# Side chains at the interface: a minibinder for a DUF2203 protein

Our target is a DUF2203 family protein from Pseudomonadota: MNHAHPYWPKLEAALSDTSGIIVPQGEDEGAYFERLRSSIREHATGAEMVSATVAAPGFAHRELGSRISGWLLARSEGYWLVYEPDEDLYYCFWGADADSLGAHGVCGNPLYCWWD

We start from this minibinder of 93 residues: SISVKEALIEAFKKSLEDIEKYDNKDKELIKKIVREVLAKVEKEESLTIEEADNYIAEFFFRMLEESGNPNNLFAIIVLKMIRRHQRKALKNN

Here is the predicted structure of the unmutated complex.
Amino acid sequence: MNHAHPYWPKLEAALSDTSGIIVPQGEDEGAYFERLRSSIREHATGAEMVSATVAAPGFAHRELGSRISGWLLARSEGYWLVYEPDEDLYYCFWGADADSLGAHGVCGNPLYCWWD
Amino acid sequence: SISVKEALIEAFKKSLEDIEKYDNKDKELIKKIVREVLAKVEKEESLTIEEADNYIAEFFFRMLEESGNPNNLFAIIVLKMIRRHQRKALKNN
Repeated sequence: MNHAHPYWPKLEAALSDTSGIIVPQGEDEGAYFERLRSSIREHATGAEMVSATVAAPGFAHRELGSRISGWLLARSEGYWLVYEPDEDLYYCFWGADADSLGAHGVCGNPLYCWWD
Repeated sequence: SISVKEALIEAFKKSLEDIEKYDNKDKELIKKIVREVLAKVEKEESLTIEEADNYIAEFFFRMLEESGNPNNLFAIIVLKMIRRHQRKALKNN
């Protein structure tokens, strides 16, 4: 449990949202969603503000080259689950470290922004 | 170490392998568009990161247009596959 993170309770509530999730062939749907949830929890981070540069393909609501800042929730192998509280949106940022992140068009609910 | 061009090619090719895990009507369209984008990439002498991102974006926007579905969820999954493989290829070298 990541009770030190100010947005972890919000994340936990949002993990019930399975909208837009396509399940691989032959996978049990409930088990697949629970695997994604477990993966996010397993890769939980401490509270940290991170920023990324919007790069192609970008987002309809953000200009290319602009910056998105939000609260890091989980991180795995170059992708970073980030919550932006003013929009109430989760983003997938991509990069090796916090000073070189890109935002490339994936945002929505937290399961949608994660891949395992 | 591998170049940006080589990492992008590897990312597309590995993503073509990954899509076989899905039963989705757009798999053949994915293959078509990836092959066409790769043909363009092969003509480049070299690529910057920004140019590679633009090729990934070309793949994505063509998927939305040619599938007739501006909310194509499978295209998003493949975009995520490509980005993951690209980052692994660039960082693991």

The site consists mostly of target loops. Binder Y22 lies along target I22, V23 and P24, while the binder's third helix covers target A56 and P57. Its fourth helix runs past target Y112, W115 and W94. All the structures and binding effects we discuss are computed predictions, and none comes from an experiment.

## Y22W and R83S

Our first candidate combines Y22W with R83S, and it is expected to hurt binding greatly. In the starting design, the loop tyrosine rests on target I22, V23 and P24, while R83 in helix 4 leans on target W94 and hydrogen-bonds to H104. The candidate cannot be placed reliably on the target. Either the bulkier ring or the loss of arginine's reach could be responsible, and we keep the start.

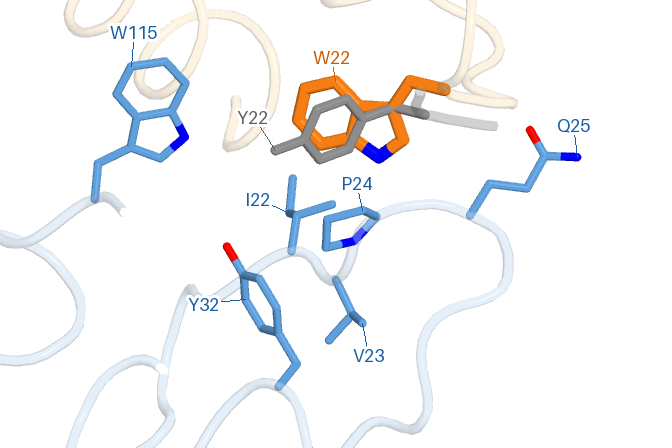
Y22W is overlaid on the earlier pose near target I22, P24 and W115, with the old side chain gray, the new one orange and target residues blue. Throughout, dashed lines are the polar contacts of just the one model drawn; the discussion ignores those that don't recur across predictions.

## K21L and Y22F

K21L with Y22F is expected to hurt badly too. Binder K21, in helix 1, shares a backbone hydrogen bond with target Q25, which leucine could in principle preserve. Phenylalanine keeps the neighboring ring but drops its hydroxyl. Even so, no dependable binding position emerges, and we cannot separate the two edits.

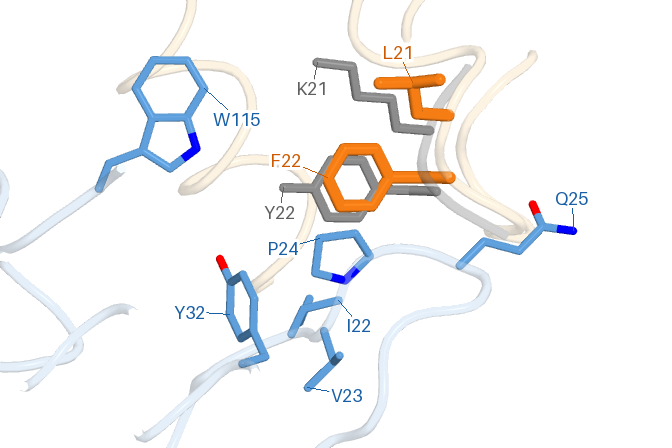
K21L and Y22F are overlaid on the earlier pose beside target I22, V23, P24 and Q25.

## I77P and K80F

In helix 4, the pair I77P and K80F is expected to hurt. Binder I77 touches target I22, and binder K80 lies against target V106 while hydrogen-bonding to the backbone of Y112. Proline tends to disrupt helices, and a phenylalanine side chain cannot donate that bond. Both explanations are tentative, because the candidate's placement is uncertain.

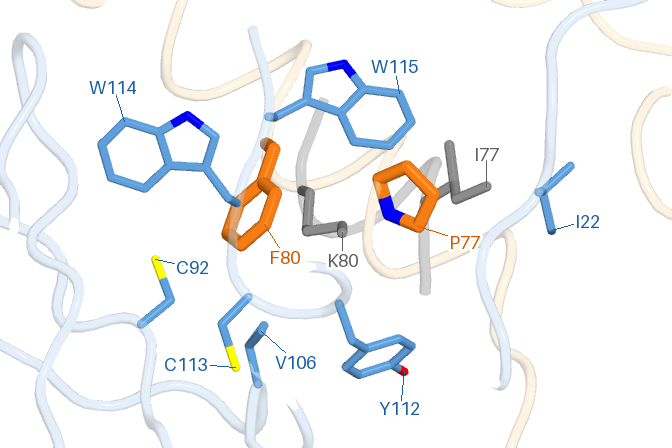
I77P and K80F appear with target I22, V106, Y112 and W115.

## K88Y

K88Y alone is expected to hurt severely. The original lysine in helix 4 only grazes target E77, yet with tyrosine there the model finds no convincing arrangement of the complex. So faint a contact does not explain so large an effect. The start remains the running best.

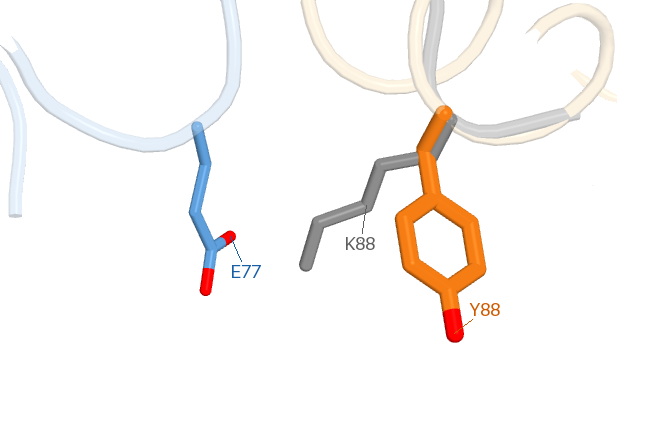
K88Y is overlaid on the earlier pose next to target E77.

## L73D

Now take L73D, which is expected to help greatly. Leucine at this helix 4 position sits against target G20 and I22. Aspartate keeps the contact with G20 and also meets target Y112, forming a hydrogen bond with it. This spot plausibly suits a short hydrogen-bond acceptor better than a purely hydrophobic side chain. We carry L73D forward in the new running best.

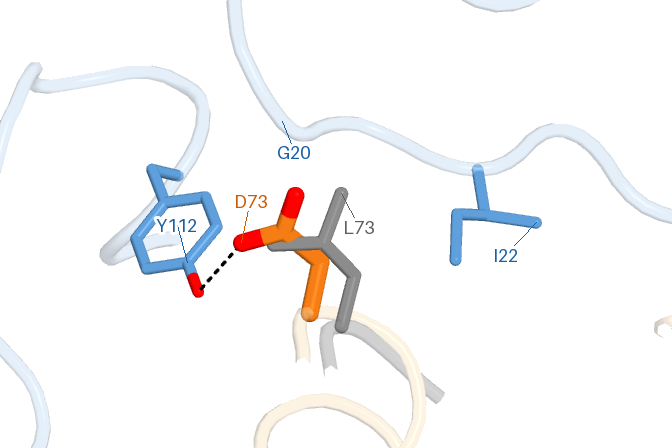
L73D is shown among target G20, I22 and Y112.

## D53E and D73K

Together, D53E and D73K are expected to hurt a great deal. Binder D53 in helix 3 only skims target A55, A56 and H104, and glutamate finds no lasting partner. Lysine at 73 gives up the hydrogen bond to target Y112 and just brushes G20 and I22. The binder shifts, losing contacts with target Q25, P57 and W115. That fits a preference for an acceptor at 73, although D53E may contribute. Both aspartates stay.

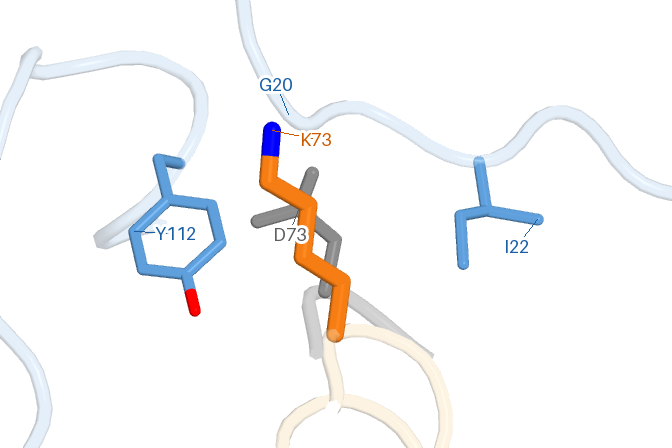
D73K is shown with target G20, I22 and Y112.

## I77W

Against the running best, I77W is expected to hurt. Tryptophan touches the same target residues as isoleucine, I22 and W115, but over in helix 3, binder A57 loses contact with target A56. The large ring may be hard to fit without disturbing how the binder sits, and it is not kept.

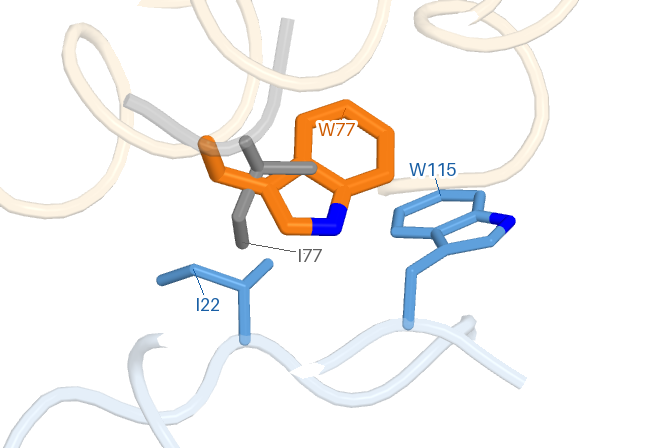
I77W appears beside target I22 and W115.

## D23Q and K88H

D23Q with K88H is expected to make little difference. In the binder's loop, glutamine makes a lighter contact with target Q25 than aspartate does, and histidine at 88 loses lysine's faint touch on target E77. Neither contact seems essential in this setting. The running best is unchanged.

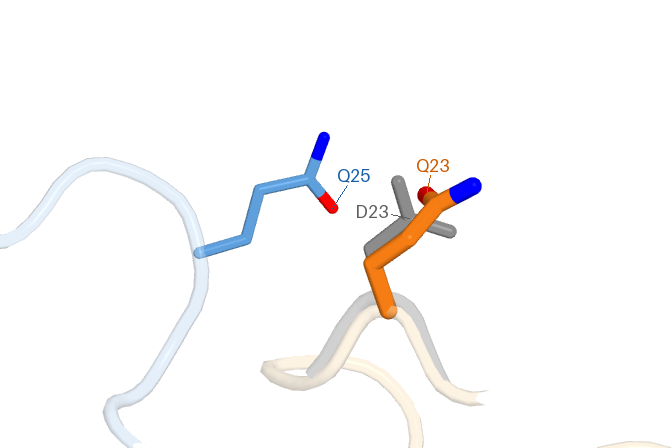
D23Q is shown next to target Q25.

## I77L and R87V

The helix 4 pair I77L and R87V is expected to help. Leucine keeps isoleucine's contacts with target I22 and W115. Valine stays on target W94, as arginine does, and adds G78, where the lack of a side chain may let a compact group approach closely.

Notice the changes elsewhere, too. Binder Y22 gains a hydrogen bond to target W115, binder R84 gains one to the backbone of target S76, and binder K88 settles against target E77. The whole interface may be seating better, though we cannot credit either edit alone. Both join the running best.

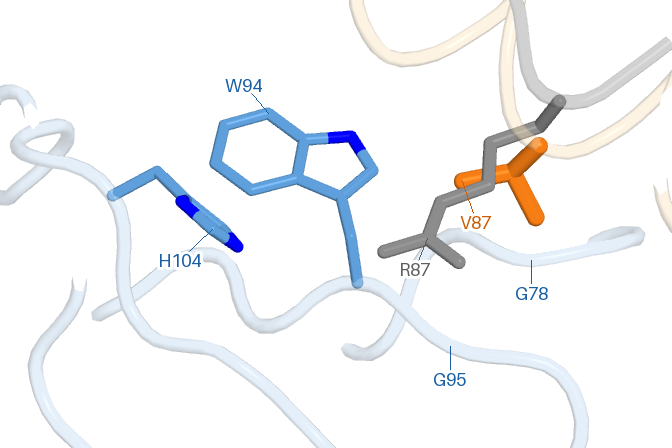
R87V appears with target G78, W94, G95 and H104.

## I76V

With I76V, binding is expected to stay about the same. Valine is one carbon smaller but still reaches target V106 and Y112 from helix 4, and binder V87 picks up target G95. The extra carbon appears dispensable, but removing it brings no clear gain, so I76 remains.

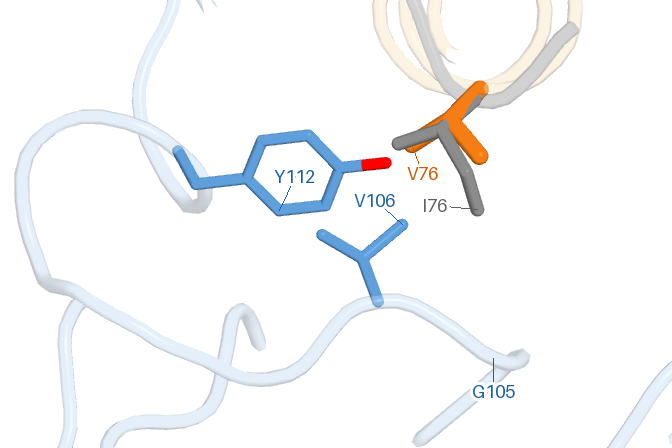
I76V is shown with target G105, V106 and Y112.

## D18E and K80M

The combination of D18E and K80M is expected to be roughly neutral. In helix 1, either acidic residue rests on target W115. Binder K80 hydrogen-bonds to the backbone of target Y112 and W114, whereas methionine gives up those bonds and nestles among target W94, V106, C113 and W115. The bond from binder R84 to target S76 also goes, as does the contact of binder K88 with target E77. Added hydrophobic contact may offset these losses. Neither edit is kept.

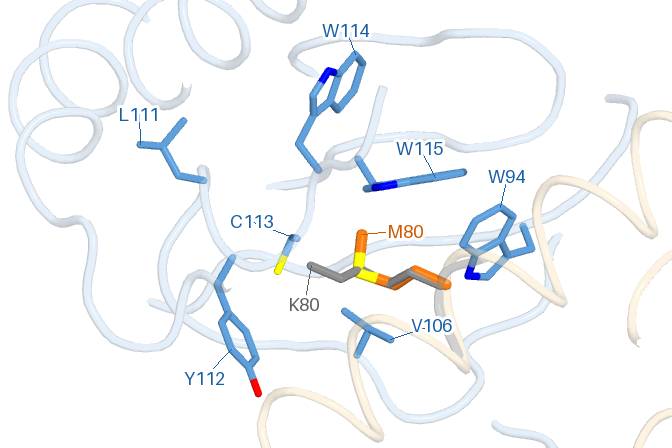
K80M appears among target W94, V106, Y112, C113, W114 and W115.

## D18I

Little change is expected from D18I. Isoleucine lies on target W115 just as aspartate does, which suggests that this contact needs no charge. Binder K80 gains a contact with target W94 while binder V87 loses one. Binder Y22 also loses its hydrogen bond to target W115, and binder K88 comes away from target E77. We stay with D18.

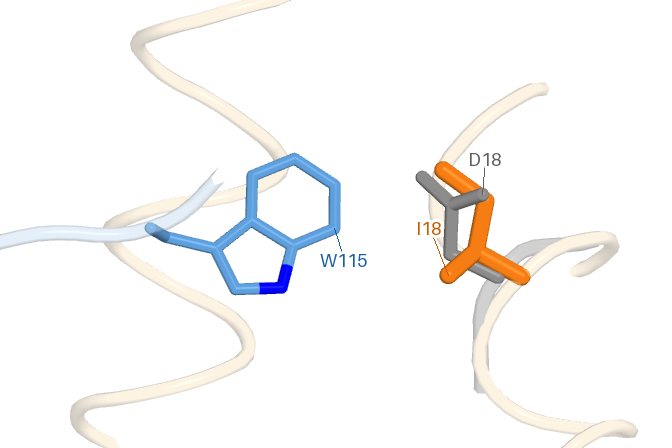
D18I is shown against target W115.

## D23S

D23S is expected to leave binding much as it is. Serine preserves the loop's contact with target Q25, although a contact between binder D73 and target I22 drops out. As with glutamine earlier, losing the charge at binder position 23 seems to cost little. The running best stands.

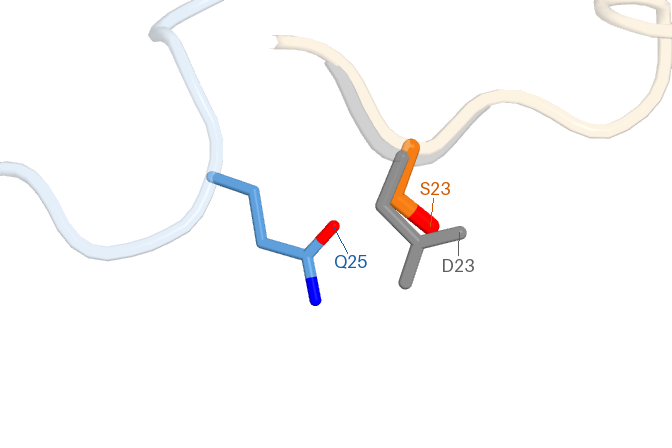
D23S appears beside target Q25.

## K91R

For K91R, in helix 4, we expect no appreciable change. Lysine sits near target R75, putting two positive charges close together. Arginine makes contact with target E77 but is still positive, so any repulsion may persist. This edit is not carried forward.

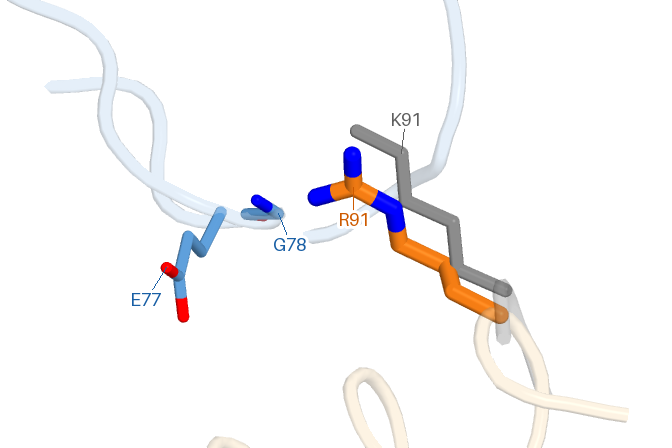
K91R is shown with target E77 and G78.

## Y22N and L77K

Pairing Y22N with L77K is expected to hurt. Asparagine only glances off target I22 and P24, losing tyrosine's broad contact and its hydrogen bond to target W115. Lysine at 77 still touches target I22 and bonds to its backbone, but leaves W115. Binder D18 and M81 lose W115 as well, and binder I76 loses target V106. Polar replacements probably cover this hydrophobic surface poorly, though their separate effects are unknown. We retain Y22 and L77.

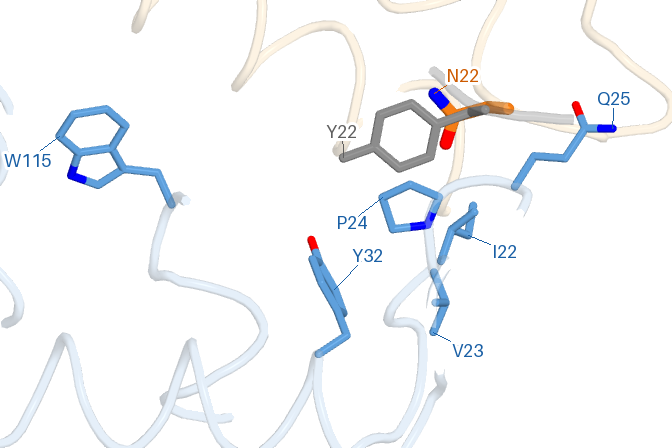
Y22N appears with target I22, V23, P24 and W115.

## K91I

K91I is expected to help. Isoleucine removes the positive charge near target R75 and rests against the small, nonpolar target A96. Binder R84 gains a hydrogen bond to the backbone of target E77, and binder V87 reaches target G95. In exchange, binder I76 loses target V106, and the backbone of binder K80 loses a bond to target Y79. Since arginine at 91 makes little difference, the likely benefit is charge removal, hydrophobic contact or both. We keep K91I.

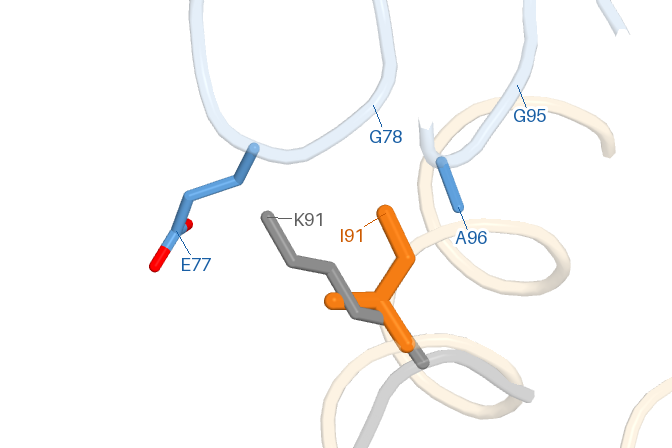
K91I is shown near target E77, G78, G95 and A96.

## L73D, I77L, R87V and K91I together

The best design overall carries these four edits and is predicted to bind far better than the start, with a confidently modelled interface.

Here is its sequence: SISVKEALIEAFKKSLEDIEKYDNKDKELIKKIVREVLAKVEKEESLTIEEADNYIAEFFFRMLEESGNPNNDFAILVLKMIRRHQVKALINN

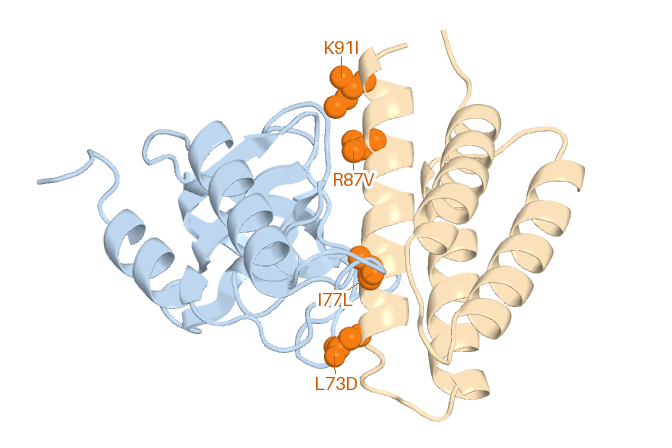
The whole complex shows the target in pale blue and the binder in pale orange, with side chains that differ from the start as orange spheres.

So what does this target want? The predictions favor an interface carried mainly by binder helix 4. The clearest preferences, each supported by a single edit, are aspartate at 73 to hydrogen-bond with target Y112, and nonpolar isoleucine at 91 against target A96. Leucine at 77 and valine at 87 are favored as a pair, placing modest aliphatic groups on target I22, W115 and W94.

Around these, the favored model keeps binder Y22 across the target's I22 to P24 loop, binder R83 on target W94 and H104, and binder R84 in salt bridges with target E77 and D116. Binder F60 and F61 cover target P57. None of these is tested alone. Binder positions 18, 23 and 76 look more forgiving, and 80 accepts methionine, at least alongside D18E.

On the binder, the predictions argue against tryptophan at 77, tyrosine at 88 and a positive charge at 91. With less certainty, because those edits come in pairs, they also discourage lysine at 73, proline or lysine at 77, and replacing Y22.